The target is a zinc finger CGNR domain-containing protein from Alphaproteobacteria.

Target sequence: MSLPPPLAPPGIVVPAPRDDLCLDFANTRYWRGSDPATETLNAPADLIDWAASAGADPMLTAALRRRWEEDPEGAVRAFERTVREREAIYGVFAALAAGGGPAEDDLEALNVALARAPARGRLAARDGRFAWQIAAPLALETILAPIFWSAGDLLTGTRLGRVRQCANPQCRWLFLDDSKSANRRWCAMSQCGNRAKAHRHYMRRKQQAEDRNEQTATDPL

Starting nanobody, numbered sequentially rather than by an antibody scheme: QVQLQESGGGLVQAGGSLRLSCTTSGFTISKYGMSWFRQAPGEEREFVGLIGAFGAPSRYADSVKGRFTISRDNAKNTFYLQMNSLKTEDTAVYYCARRKPGSGGFGEEDYDPWGQGTQVTVSS

All structures and binding outcomes here are computed predictions, not laboratory measurements.

## Pro101Gly

If I introduce Pro101Gly into the binder's CDR3, does predicted binding go down? Yes, it drops, and the starting design remains the current lead. The proline only grazes the target's loop at Gly101, Pro102 and Ala103, yet the mutant cannot be placed reliably on the target. The ring may help hold CDR3 in shape, which flexible glycine would do poorly.

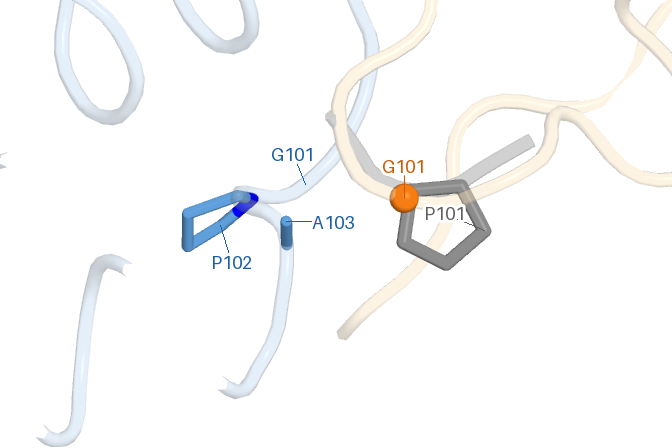
Pro101Gly is shown beside target Gly101, Pro102 and Ala103, with the old side chain in gray, the new in orange and target residues in blue. Only one of the repeated predictions is pictured each time, with dashes for its possible hydrogen bonds; a bond that most other predictions lack is treated as absent in the text.

## Pro57His

Which direction does predicted binding move with Pro57His in CDR2? Downward, so the proline stays. It rests against target Arg164, while the histidine mutant has no dependable modelled position, leaving no new contacts to explain the loss.

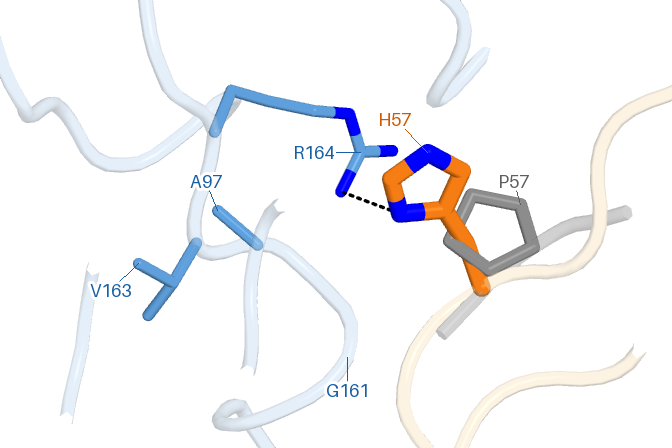
Pro57His is shown with target Ala97, Gly161, Val163 and Arg164.

## Gly52Arg/Phe54Tyr/Arg59Gly

If the binder carried Gly52Arg/Phe54Tyr/Arg59Gly, would its predicted binding get stronger? No, it would weaken, and these CDR2 edits are set aside. In the current lead, Gly52 brushes target Gly99, Phe54 lies against target Leu96 and Gly101, and Arg59 hydrogen-bonds to the backbone of target Ala97. The mutant's placement is uncertain. Crowding at position 52 or losing the Arg59 bond could be responsible, but neither edit is tested alone.

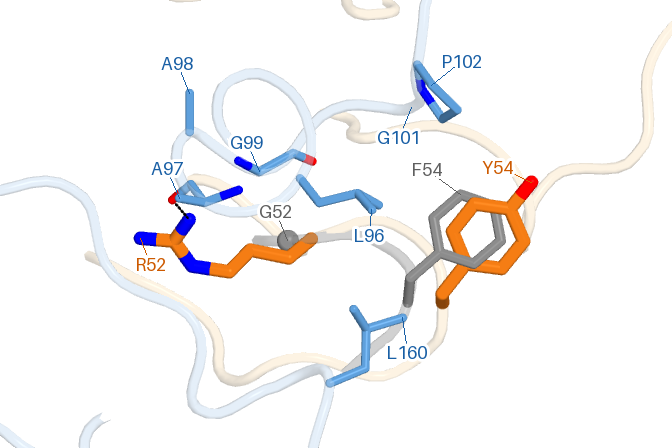
Gly52Arg and Phe54Tyr appear near target Leu96, Ala97, Gly99 and Gly101.

## Gly55Thr

Does Gly55Thr in CDR2 lower predicted binding? Yes, it does, and the current lead is unchanged. The glycine makes only faint contact with target Gly161, and the mutant finds no convincing fit. A branched threonine may restrict a backbone bend that glycine adopts easily.

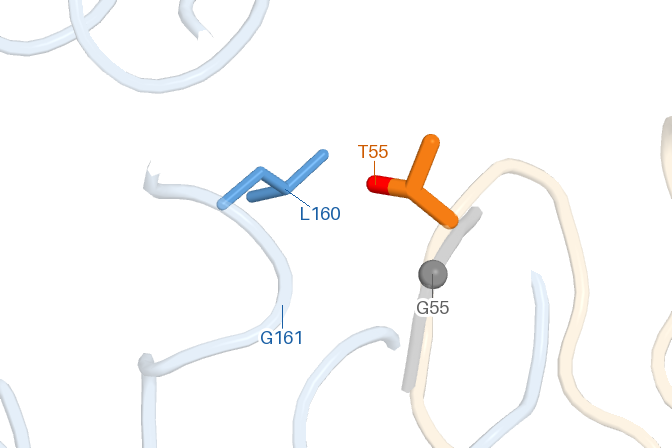
Gly55Thr is shown next to target Leu160 and Gly161.

## Leu50Arg/Pro101Tyr/Phe106Asp

Which way does predicted binding go with Leu50Arg/Pro101Tyr/Phe106Asp? Down, so none of these edits is kept. Beforehand, binder Leu50 skims target Ala98 and Gly99, binder Pro101 skims the adjoining loop, and binder Phe106 presses on target Ala98. No trustworthy arrangement emerges for the mutant. Placing charges around a nonpolar alanine is plausibly costly, though the tyrosine's effect cannot be separated out.

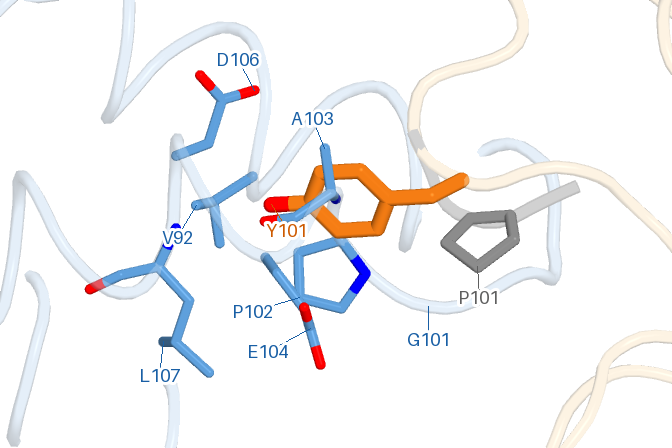
Pro101Tyr is shown near target Gly101, Pro102 and Ala103, with the mutant overlaid on the earlier design's pose.

## Arg99Lys

Would Arg99Lys in CDR3 strengthen predicted binding? Yes, by a large margin, and this mutant becomes the current lead. The arginine lies against target Ala98 and hydrogen-bonds to its backbone. Lysine gives up that bond but fits against both Ala98 and Gly100, where a target helix runs into a loop. Elsewhere, binder Lys65 is no longer close to the like-charged target Arg185. A slimmer side chain and less repulsion may together outweigh the lost bond.

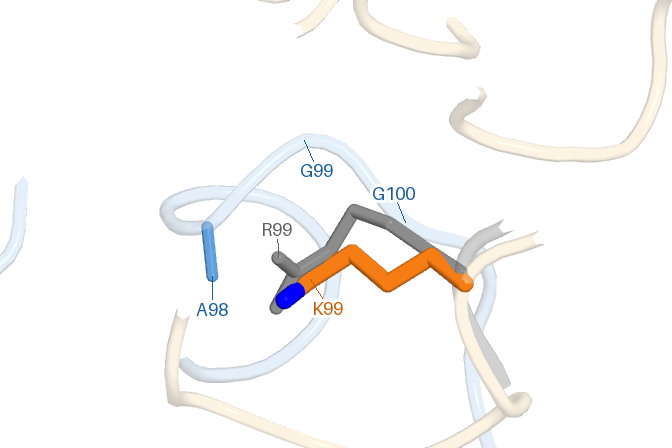
Arg99Lys is shown with target Ala98, Gly99 and Gly100.

## Gly104Thr

If I add Gly104Thr in CDR3, does predicted binding fall? No, it rises, and the edit joins Lys99 in the current lead. The glycine scarcely reaches target Ala98 and Gln165, whereas threonine sits against Ala94 in the target helix. Its short side chain probably fills space that glycine leaves empty, with a methyl group suited to alanine's nonpolar surface.

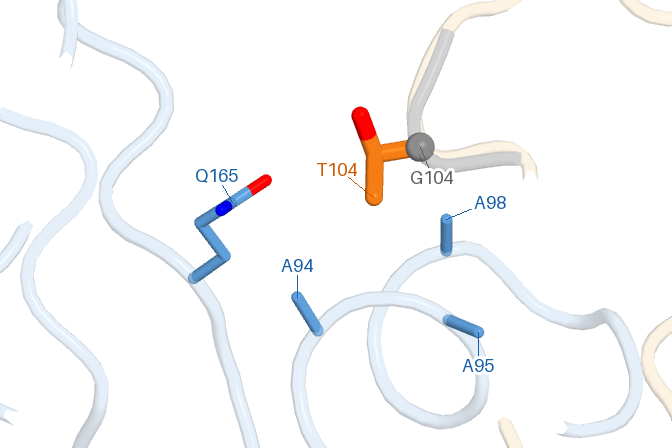
Gly104Thr appears with target Ala94, Ala95, Ala98 and Gln165.

## Phe54Tyr/Ala56Thr/Ser58Asn

In which direction does Phe54Tyr/Ala56Thr/Ser58Asn move predicted binding? Upward, and all three CDR2 edits enter the current lead. Tyr54 keeps an aromatic ring on target Leu96 and exchanges target Gly101 for Pro102. Ala56 has only glancing contact with target Leu96, Gly99 and Gly161, while Thr56 settles against target Leu160. Position 58 has no lasting contact before or after.

Nearby, binder Leu50 and Ala53 now rest on target Gly99 and Gly100 respectively, and binder Pro57 shifts from target Arg164 to Gly161. Binder Arg59 also loses an unfavorable approach to target Arg185. CDR2 seems to seat more snugly as a whole, but no single edit can take the credit.

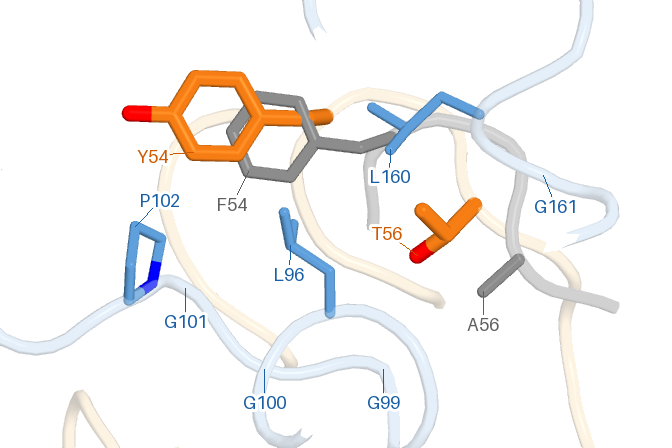
Phe54Tyr and Ala56Thr are shown near target Leu96, Gly101, Pro102 and Leu160.

## Gly33Leu/Leu50Val/Ala53His

If the binder carried Gly33Leu/Leu50Val/Ala53His, would it be expected to bind more tightly? No, predicted binding weakens sharply, and the current lead stands. Binder Gly33 in CDR1 lightly meets the target's glycine stretch, Gly99 to Gly101. Binder Leu50 rests on Gly99, while binder Ala53 shares a backbone hydrogen bond with Gly99 and contacts Gly100. The mutant cannot be positioned with confidence. Larger side chains at 33 and 53 may hold the backbones apart, and valine may reach less far than leucine.

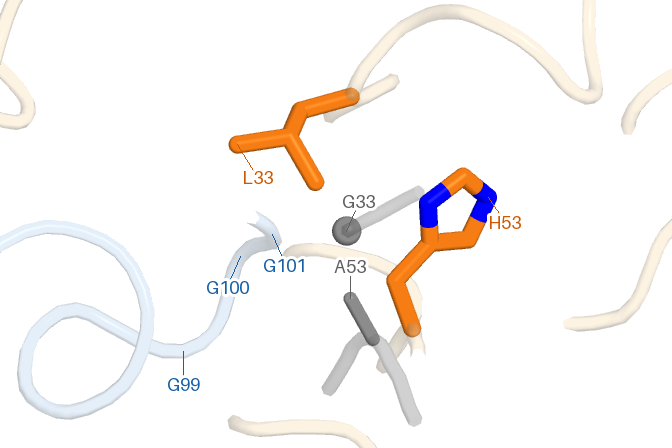
Gly33Leu and Ala53His are shown with target Gly99, Gly100 and Gly101.

## Lys99Arg

If I restore arginine with Lys99Arg, does predicted binding go down? Yes, it drops, so lysine stays. Lysine's close fit on target Ala98 and Gly100 gives way to marginal contact with Ala98, Gly99 and Gly100, and binder Tyr54 no longer lies against target Pro102. Both side chains are positive, which suggests that shape decides between them.

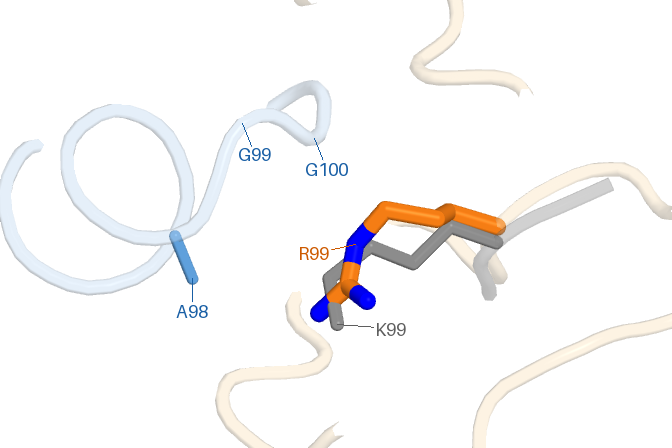
Lys99Arg appears beside target Ala98, Gly99 and Gly100.

## Pro101Ser

Where does predicted binding move with Pro101Ser? Nowhere much; it stays about level, and the current lead keeps proline. Either residue just grazes target Gly101, Pro102 and Ala103. The ring therefore seems dispensable, and the loss with glycine in the starting design may reflect that residue's unusual flexibility.

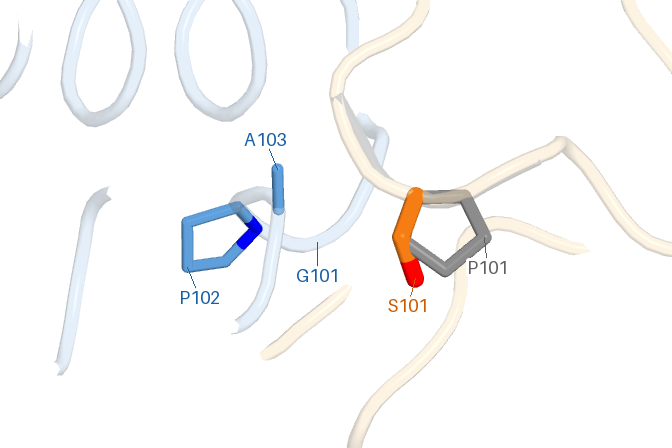
Pro101Ser is shown with target Gly101, Pro102 and Ala103.

## Gly102Val

Would predicted binding get stronger with Gly102Val in CDR3? No, it would be far weaker, so glycine is retained. Binder Gly102 forms a backbone-to-backbone hydrogen bond with target Gly101. Valine loses it and only brushes target Gly101 and Ala103, probably because its branched side chain hinders close approach. The mutant gains a backbone bond from binder Gly33 to target Gly99 and contact between binder Thr56 and target Leu96, but these do not compensate.

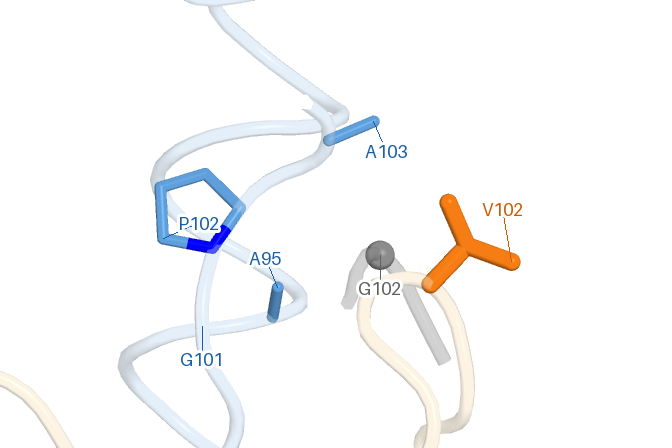
Gly102Val appears with target Ala95, Gly101, Pro102 and Ala103.

## Pro57Thr

Does predicted binding decline if I introduce Pro57Thr? Yes, it falls, and the edit is not kept. Proline leans on target Gly161, whereas threonine hydrogen-bonds to its backbone. Meanwhile, binder Arg59 loses its packing against target Ala98. Since histidine also fares worse here, proline may be holding this part of CDR2 in a shape worth more than the new bond.

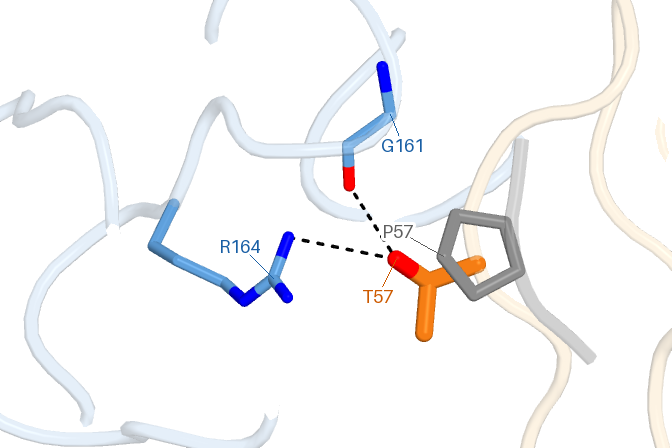
Pro57Thr is shown beside target Gly161 and Arg164.

## Leu50Tyr/Ile51Leu/Gly52Glu

Which way does Leu50Tyr/Ile51Leu/Gly52Glu shift predicted binding? Steeply downward, leaving the current lead in place. All three original CDR2 residues meet target Gly99, Leu50 closely and the others lightly. The mutant has no reliable bound arrangement, so the cause is uncertain, but there may be too little room for tyrosine and glutamate against the target's backbone.

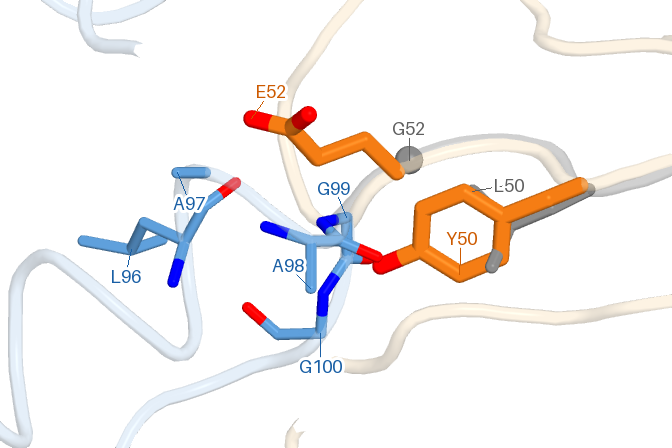
Leu50Tyr and Gly52Glu are shown near target Leu96 through Gly100, with the mutant overlaid on the earlier design's pose.

## Lys99Leu

If the binder carried Lys99Leu, would its predicted binding improve? No, it would weaken, and lysine is kept. Leucine preserves the contact with target Gly100 but loses the one with Ala98. It is shorter than lysine, branched and uncharged, while arginine has a broader tip, so the site appears to prefer a long, slender chain.

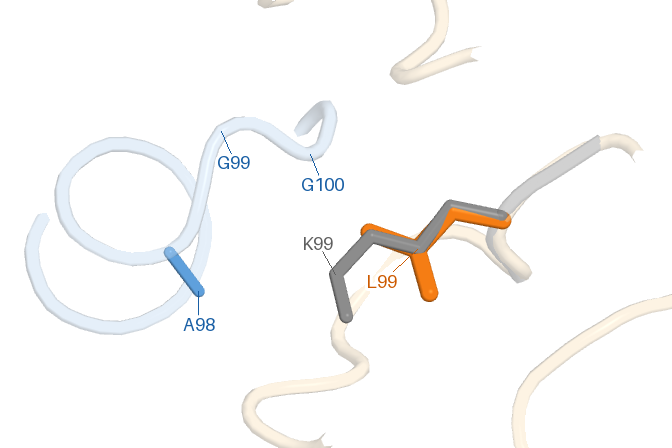
Lys99Leu is shown with target Ala98, Gly99 and Gly100.

## What the target wants

The best design of the series carries Phe54Tyr/Ala56Thr/Ser58Asn/Arg99Lys/Gly104Thr. It is predicted to bind far better than the starting nanobody, and its interface is modelled with confidence.

Final sequence: QVQLQESGGGLVQAGGSLRLSCTTSGFTISKYGMSWFRQAPGEEREFVGLIGAYGTPNRYADSVKGRFTISRDNAKNTFYLQMNSLKTEDTAVYYCARKKPGSTGFGEEDYDPWGQGTQVTVSS

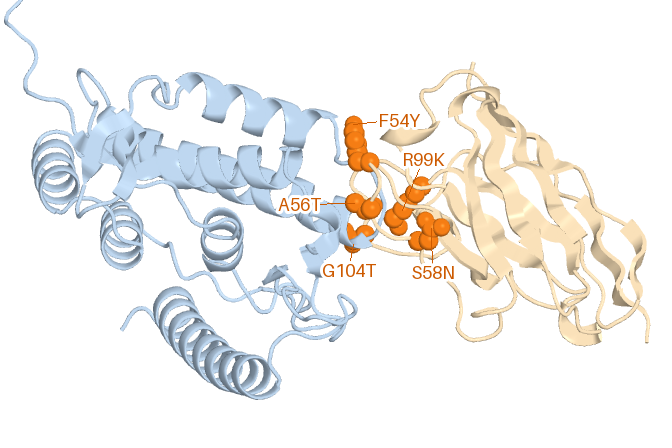
The final complex is shown with the target in pale blue, the binder in pale orange and the side chains that differ from the start as orange spheres.

The predictions favor a binder that fits closely around the target's alanine-rich helix end and the glycine-rich loop after it. In CDR3, that means a slender Lys99 on target Ala98 and Gly100, an aromatic Phe106 on target Ala98, and Gly102 for the backbone bond to target Gly101. A small Thr104 meets target Ala94 and, in the final model, also hydrogen-bonds to target Arg172. Binder position 101 accepts proline or serine.

In CDR2, the favored arrangement has nonpolar Leu50 and a small, backbone-bonded Ala53 at target Gly99, with Arg59 reaching the backbone of target Ala97. The ring of Tyr54 covers target Leu96 and Pro102, while compact Thr56 and rigid Pro57 meet target Leu160 and Gly161.

The predictions argue against branched side chains at binder positions 55 and 102, glycine at 101, and replacing Pro57 or Lys99. Less certainly, because those edits come in groups, they also disfavor added bulk or charge at 33, 50, 52 and 53 and a charge at 106. On this surface, a side-chain hydrogen bond is not expected to help if it comes at the cost of a close fit.